Designing a minibinder against a PC4 C-terminal domain-containing protein

The surface covered by the binder is a stretch of β-strands and loops bearing aromatic, basic and small polar side chains. It belongs to a transcriptional coactivator p15 (PC4) C-terminal domain-containing protein from Elusimicrobiaceae. The binder is a helical protein of 66 residues. All structures here are computed, and every statement about binding is a prediction from a modelled interface, not a measurement.

Target sequence: MSESSFTLLREIGILPLEENEEVLFSIDAYRGFRYVSIRRYLQTDGFSGATRDGITLTPEIARVLIPMIAALPDRESDVKLGDIGKFAKRPGICVVVGLAGFRGKVGLTFYQTQEGSRSRKGIWLPFSKIKEIKKLFQDTLTILEEQPEIEF

Starting binder: MSISADELWNYLMDQLREDMDRAFKFLKSRGGEAVANSPAVRKAFPEKFDQLMDYIDDLVDEYEKQ

This is the structural model for those sequences.
């Protein structure tokens, strides 16, 4: 049996954005260590695949963050802009999650800071799809809770 | 002729994963799997992979400046 240490443990689902763009929610694994991946995929004549727009979350961060996302209002008019959480991912690196505008639309934003400065690593999900987003995150949490850590 | 930043990022990420798999396969073939699975290495490894991903992002940023 082939043994790539990088495995797609579970594809949770897809959030369609445009005809040729989607965000994949997945649980990936490397040598039994699991992480949540939220990543934009693009399909054009010259390129099809994962893009740099995305974020990874540790299971520990996901377990805290997902209930907070579930508690967000469903209606954009009820949304309060701003950060909802800041989570240490590793020394000097944090993931910041919040509600922010982009091109006149509100969305759920994830971005990474490096030594306190915002990096380019991140993704923005449109609030118009908040119900689908909540479902995808809840499905992610369900899988994290059902699947034990892989031991070698 | 030039490739997009997304295409370059995607290519470099694939290469990183392949290199890491080759390195682990080599270590495993030389009897080093127990060391690779030790608590210290397991704890440190996700952090190092994430650091290398950040380095790839930096390289792609430099490519875009051209």
């Amino acid at each position: 049996m082939s043994e790539s240490s990088f495995t797609l443990l579970r594809e949770i689902g897809i959030l369609p954005l445009e005809e040729n763009e989607e965000v994949l929610f997945s649980i990936d694994a490397y040598r039994g260590f699991r992480y949540v991946s939220i990543r934009r995929y693009l399909q054009t004549d010259g390129f099809s695949g994962a893009t740099r727009d995305g974020i990874t979350l540790t299971p520990e961060i996901a377990r805290v963050l997902i209930p907070m996302i579930a508690a967000l209002p469903d209606r954009e008019s009820d949304v309060k802009l701003g950060d909802i959480g800041k989570f240490a991912k590793r020394p000097g690196i944090c993931v910041v999650v919040g509600l922010a505008g982009f091109r006149g639309k509100v969305g759920l934003t994830f971005y990474q800071t490096q030594e306190g400065s915002r990096s380019r690593k991140g993704i923005w999900l449109p609030f118009s799809k908040i119900k689908e987003i909540k479902k995808l995150f809840q499905d992610t949490l369900t899988i994290l809770e059902e699947q034990p850590e892989i031991e070698f | 002729m030039s490739i997009s930043a997304d295409e370059l990022w995607n290519y470099l990420m694939d290469q990183l994963r392949e290199d890491m798999d080759r390195a682990f396969k080599f270590l495993k073939s030389r009897g080093g799997e127990a060391v690779a699975n030790s608590p210290a290495v397991r704890k440190a490894f996700p952090e190092k992979f994430d650091q290398l991903m950040d380095y790839i992002d930096d390289l792609v940023d430099e490519y875009e400046k051209q």

At the start, the binder's first helix runs from the target's Arg40, Phe47 and Arg52 to its Phe6 and Arg31. The second helix touches target Arg31, and the third passes target Tyr30, Phe33, Arg90, Lys121 and Arg52. Each round makes replacements in the best design so far and is compared with it.

In round 1, F24L is predicted to be neutral for binding. Phe24, in the binder's first helix, rests against target Arg31, and leucine does the same. This contact apparently needs no aromatic ring, but the change offers no gain and is not kept.

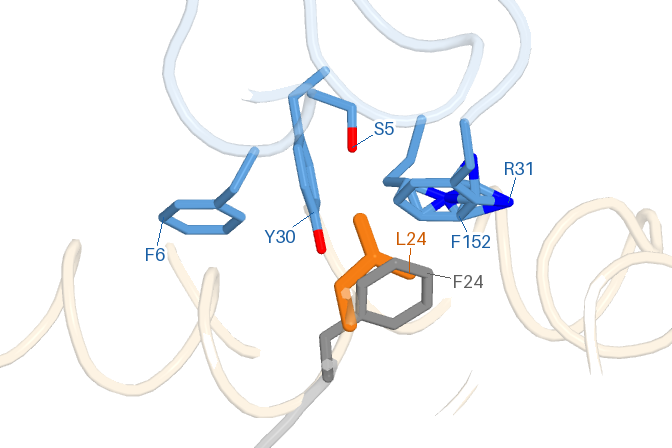
F24L near target Phe6, Tyr30 and Arg31, with the old side chain gray, the new one orange and target residues blue. Here and below, any dashes link polar atoms that lie close in one sampled model; the text goes by what most predictions agree on, which may be fewer bonds.

The prediction for N37F in round 2 is strongly affinity-reducing. Asn37, in the binder's second helix, hydrogen-bonds to target Arg31. Phenylalanine cannot make that bond and needs more room, either of which may matter. The variant cannot be placed reliably on the target, so the cause is uncertain.

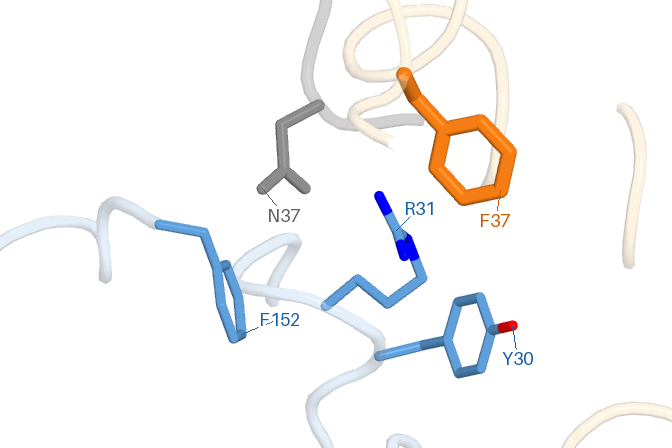
N37F laid onto the earlier design's pose, with target Tyr30, Arg31 and Phe152.

Round 3 evaluates F45Y+D57W, and the result is a far looser predicted binder than the best design so far. In the binder's third helix, Phe45 lies against target Tyr30, while Asp57 forms salt bridges with target Arg52 and Lys121. The pair adds a hydroxyl to an aromatic contact and puts a bulky ring between basic side chains. No dependable complex emerges, and neither replacement can be singled out.

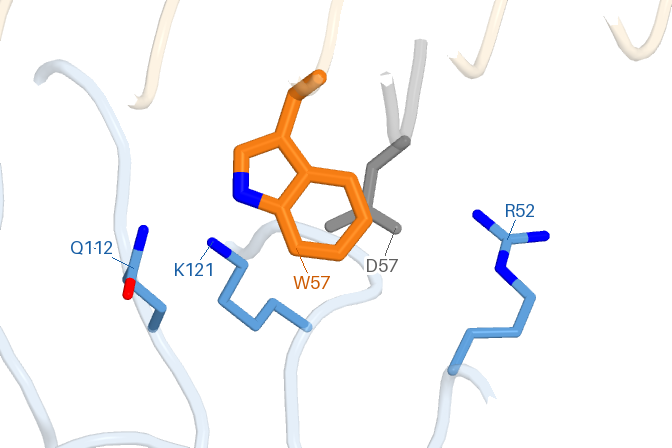
D57W laid onto the earlier design's pose, with target Arg52, Gln112 and Lys121.

In round 4, M53E+D57T strengthens the modelled interaction with the target. Met53, in the binder's third helix, only grazes target Arg39 and Lys121, whereas glutamate forms salt bridges with both. A turn away, Thr57 gives up the aspartate's salt bridges and leans on target Arg52 and Arg120. The negative charge has in effect moved along the helix, plausibly to a better spot, although the replacements are not tested apart. Both are carried forward.

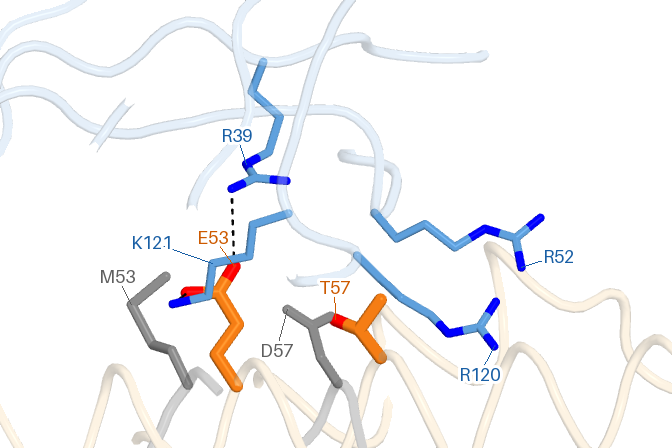
M53E+D57T with target Arg39, Arg52, Arg120 and Lys121.

If D21S+D58W goes ahead in round 5, the best design so far is expected to remain much the better binder. Asp21, in the binder's first helix, hydrogen-bonds to target Ser4 and Ser5 and touches Phe6. Asp58, in its third, pairs with target Arg120. Serine may be too short to keep those hydrogen bonds, and tryptophan cannot form the salt bridge. With no trustworthy model of this complex, both explanations are tentative.

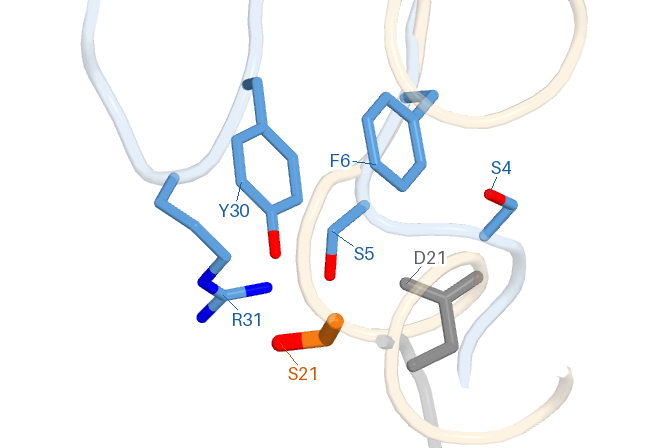
D21S laid onto the earlier design's pose, with target Ser4, Ser5 and Phe6.

The P39E variant of round 6 is predicted to keep about the same affinity. Binder position 39, at the start of the third helix, makes no consistent contact as either proline or glutamate. The added charge seems to have no partner, and proline stays.

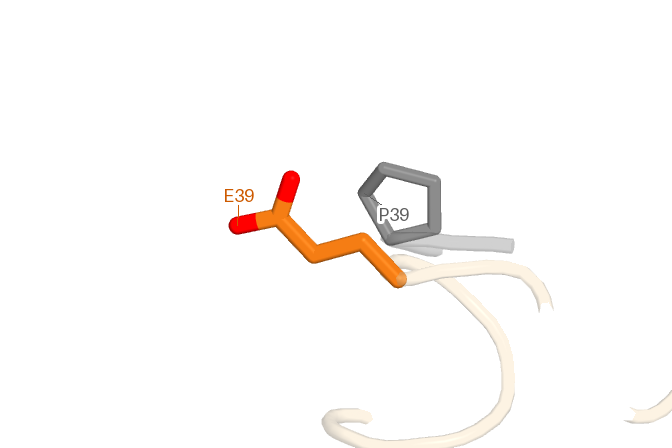
P39E, with no target residue close enough to be drawn.

In round 7, E7R+D58A is computed to be highly unfavorable for binding. Glu7, in the binder's first helix, lies against target Phe47, and binder Asp58 has its salt bridge to target Arg120. The pair removes two acids and adds a base, which may suit this arginine-rich surface poorly. The variant's position on the target is too uncertain to show new contacts.

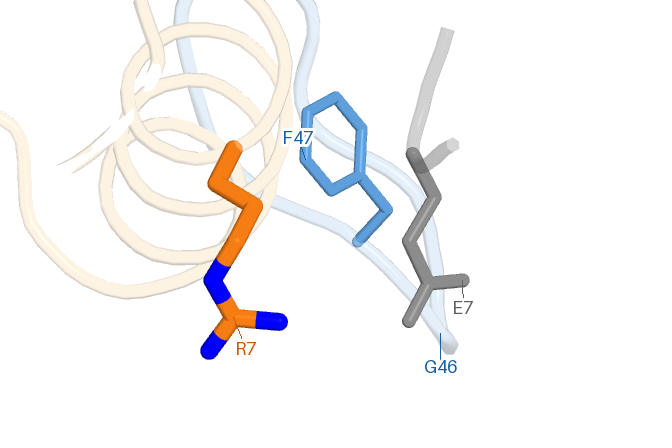
E7R laid onto the earlier design's pose, with target Gly46 and Phe47.

The prediction for M20V in round 8 is affinity-neutral. Met20, in the binder's first helix, reaches target Phe6 and Tyr30, while the shorter valine reaches only Phe6. Binder Phe45 picks up contacts with target Ser5 and Phe6, perhaps making up the difference. Methionine is retained.

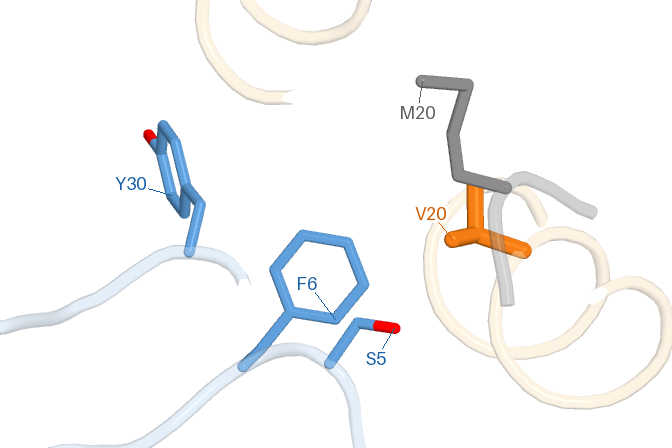
M20V with target Ser5, Phe6 and Tyr30.

Round 9 evaluates W9Q+D54Y, which yields a looser predicted binder. Trp9, in the binder's first helix, spreads across target Arg39, Ala50, Thr51 and Arg52. Glutamine keeps only Arg52, to which it hydrogen-bonds. In the third helix, Tyr54 trades the aspartate's salt bridge with target Lys121 for contact with target Gln114 and Ser119. Binder Asp6 also loses its salt bridges. The lost ring surface and the lost charge pairs could both contribute.

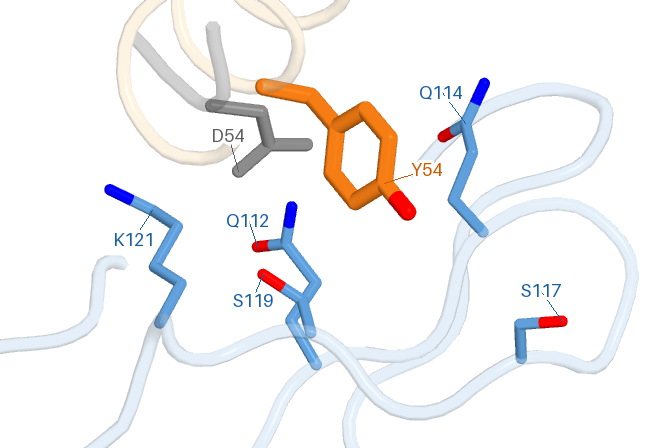
D54Y with target Gln114, Ser119 and Lys121.

In round 10, D58E leaves the modelled strength of the interaction about where it was. Binder Asp58 pairs with target Arg120, and the longer glutamate hardly meets it. That salt bridge therefore looks dispensable, so its loss alone is unlikely to explain rounds 5 and 7, although those also removed the charge. Aspartate stays.

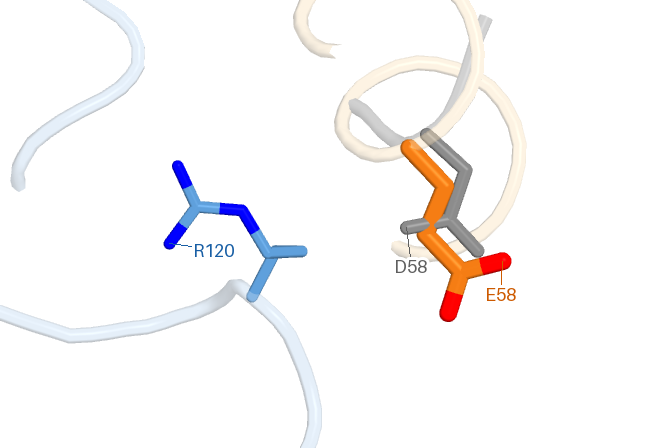
D58E with target Arg120.

If P46L+D61N goes ahead in round 11, the best design so far is predicted to be outperformed. Pro46, in the binder's third helix, touches target Tyr30 and Phe33, and leucine sits against Tyr30 and Tyr35. A larger hydrophobic side chain plausibly suits this aromatic patch, and leucine also favors a helix. Binder Asn61 swaps the aspartate's salt bridges with target Arg52 and Arg120 for a hydrogen bond to Arg52. Binder Arg42 and Lys43 gain contacts with target Arg31 and Phe33, respectively. The credit belongs to the pair, and both are carried forward.

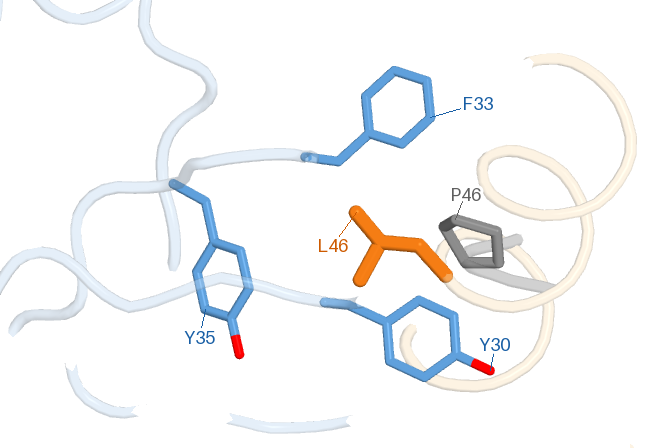
P46L with target Tyr30, Phe33 and Tyr35.

The V60A variant of round 12 is expected to hold its affinity. Val60, late in the binder's third helix, only brushes target Arg52, and alanine settles against it. The extra bulk of valine seems to matter little, and the replacement is not adopted.

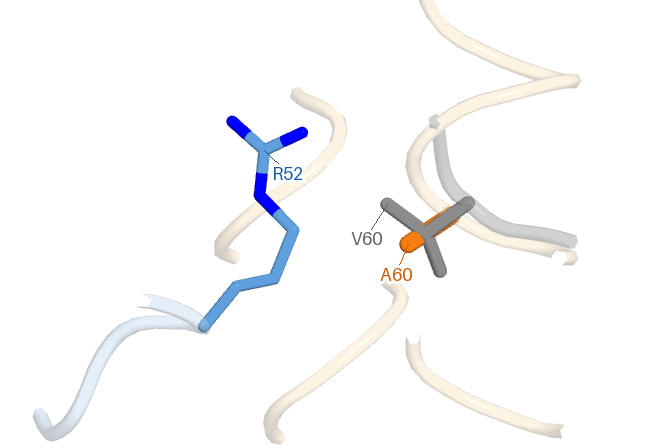
V60A with target Arg52.

In round 13, E7D+L46Q is predicted to be unfavorable for binding. Binder Asp7 still touches target Phe47, as glutamate did, but nearby Asn10 loses that contact and binder Asp6 loses its salt bridge to target Arg40. Binder Gln46 meets target Tyr30 and Phe33, where leucine met Tyr30 and Tyr35. A polar amide may fit poorly among these rings, though the shifts along the first helix could also be responsible.

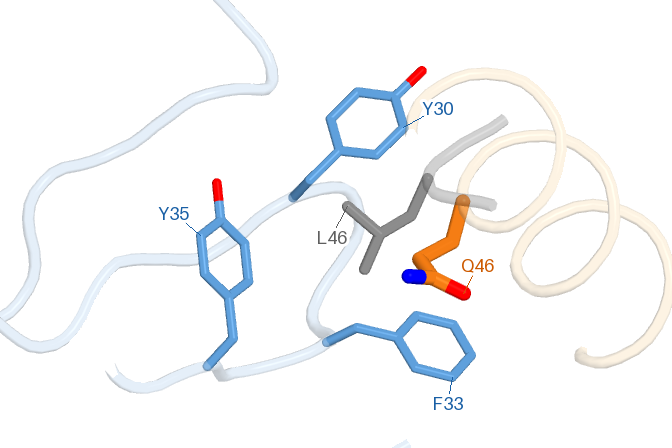
L46Q with target Tyr30, Phe33 and Tyr35.

The prediction for D21Y+Q51W in round 14 is sharply affinity-reducing. Binder Asp21 hydrogen-bonds to target Ser5, including its backbone, whereas tyrosine merely rests on Ser4. Position 51, in the binder's third helix, skims target Arg90 as either glutamine or tryptophan. Binder Met20 and Leu46 both lose target Tyr30. Together with round 5, this suggests that the aspartate's hydrogen bonds matter, but neither round changes it alone.

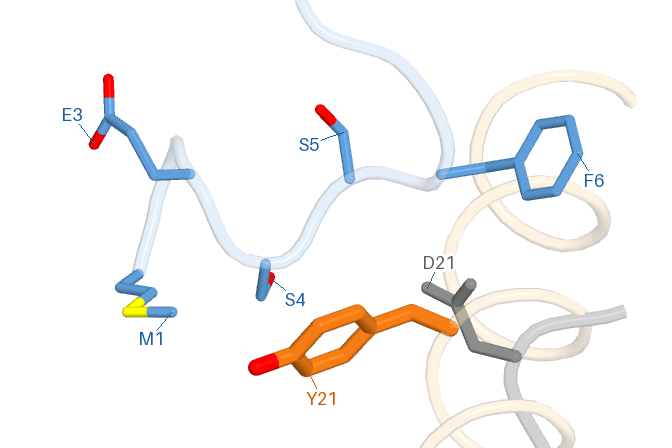
D21Y with target Glu3, Ser4, Ser5 and Phe6.

Round 15 evaluates K28E+L46N, and the modelled binder is far looser than the best design so far. Lys28, in the binder's first helix, has no regular partner at this stage, and glutamate gains a salt bridge to target Arg31. Binder Asn46 keeps target Tyr30 but loses Tyr35, and binder Asp6 ends up near the like-charged target Asp53. As in round 13, a polar residue at position 46 accompanies the decline, which hints that this site prefers a hydrophobic one.

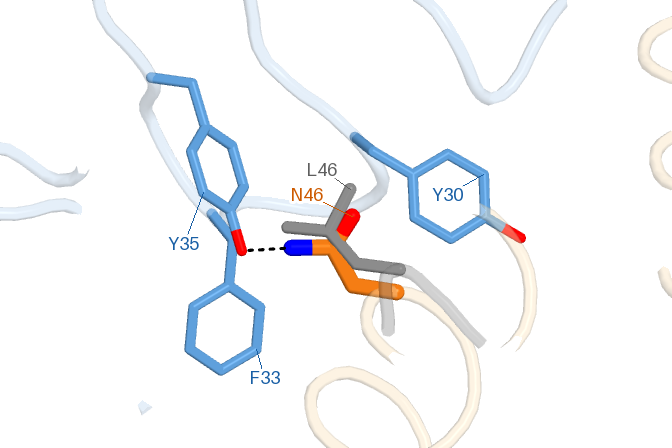
L46N with target Tyr30, Phe33 and Tyr35.

In round 16, D50F strengthens the predicted interaction. Asp50, in the binder's third helix, forms salt bridges with target Lys89, Arg90 and Lys121. Phenylalanine gives these up and lies against target Tyr35, Thr56 and Arg90. Burying a ring beside the tyrosine and arginine is probably worth more than salt bridges that compete with water. The gain belongs to this single replacement, which is carried forward.

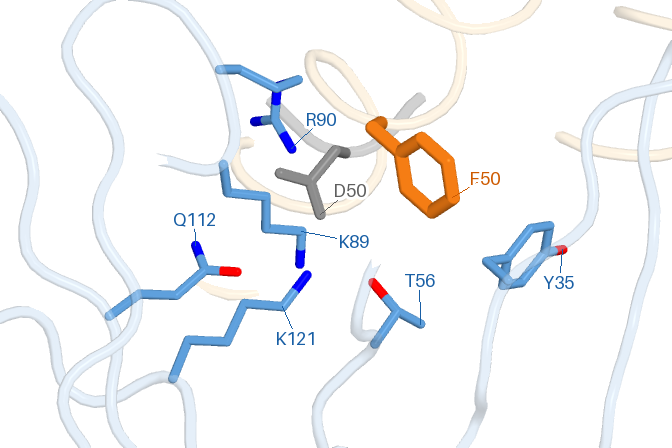
D50F with target Tyr35, Thr56, Lys89, Arg90 and Lys121.

If P39E+Q51E goes ahead in round 17, the best design so far is expected to be matched. Binder position 39 moves from a glancing contact with target Phe152 to one with Phe33, and position 51 remains at the fringe of target Arg90. Neither new acid forms a salt bridge, which may be why little changes, and neither is kept.

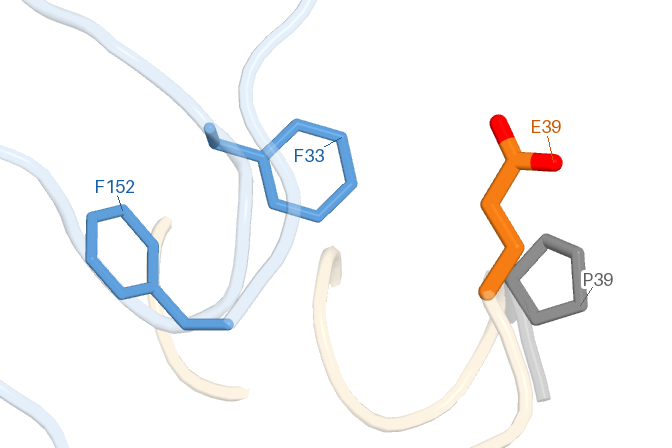
P39E with target Phe33 and Phe152.

The best design overall is the one from round 16, carrying P46L+D50F+M53E+D57T+D61N, all in the third helix. It is predicted to bind far better than the starting design, and its interface is modelled with confidence.

Final binder: MSISADELWNYLMDQLREDMDRAFKFLKSRGGEAVANSPAVRKAFLEKFFQLEDYITDLVNEYEKQ

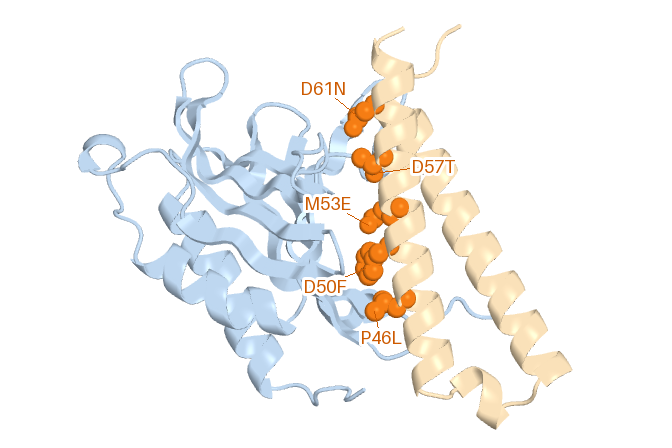
The final complex, with the target pale blue, the binder pale orange and the side chains that differ from the start as orange spheres.

The predictions favor a binder that covers this target's aromatic patch with hydrophobic side chains and places acids selectively around it. Binder Phe45, Leu46, Phe49 and Phe50 together cover target Phe6, Tyr30, Phe33 and Tyr35, with the ring at position 50 the best-supported single choice. Further along, binder Glu53 pairs with target Arg39 and Lys121, and binder Asp54 with target Arg90 and Lys121, while small neutral polar residues serve at 57 and 61. Elsewhere the models favor keeping the binder's broad Trp9 ring by target Arg39 and Arg52, its Asp21 for hydrogen bonds to target Ser4 and Ser5, and its Asn37 beside target Arg31.

Binder positions 20, 24 and 60 tolerate smaller hydrophobic residues, and extra acids at 39 and 51 bring no predicted benefit. The clearest thing to avoid is phenylalanine at 37. On the weaker evidence of paired replacements, the predictions also disfavor polar residues at 46, the loss of Trp9 or Asp21, large rings at 54 or 57, and a positive charge at 7.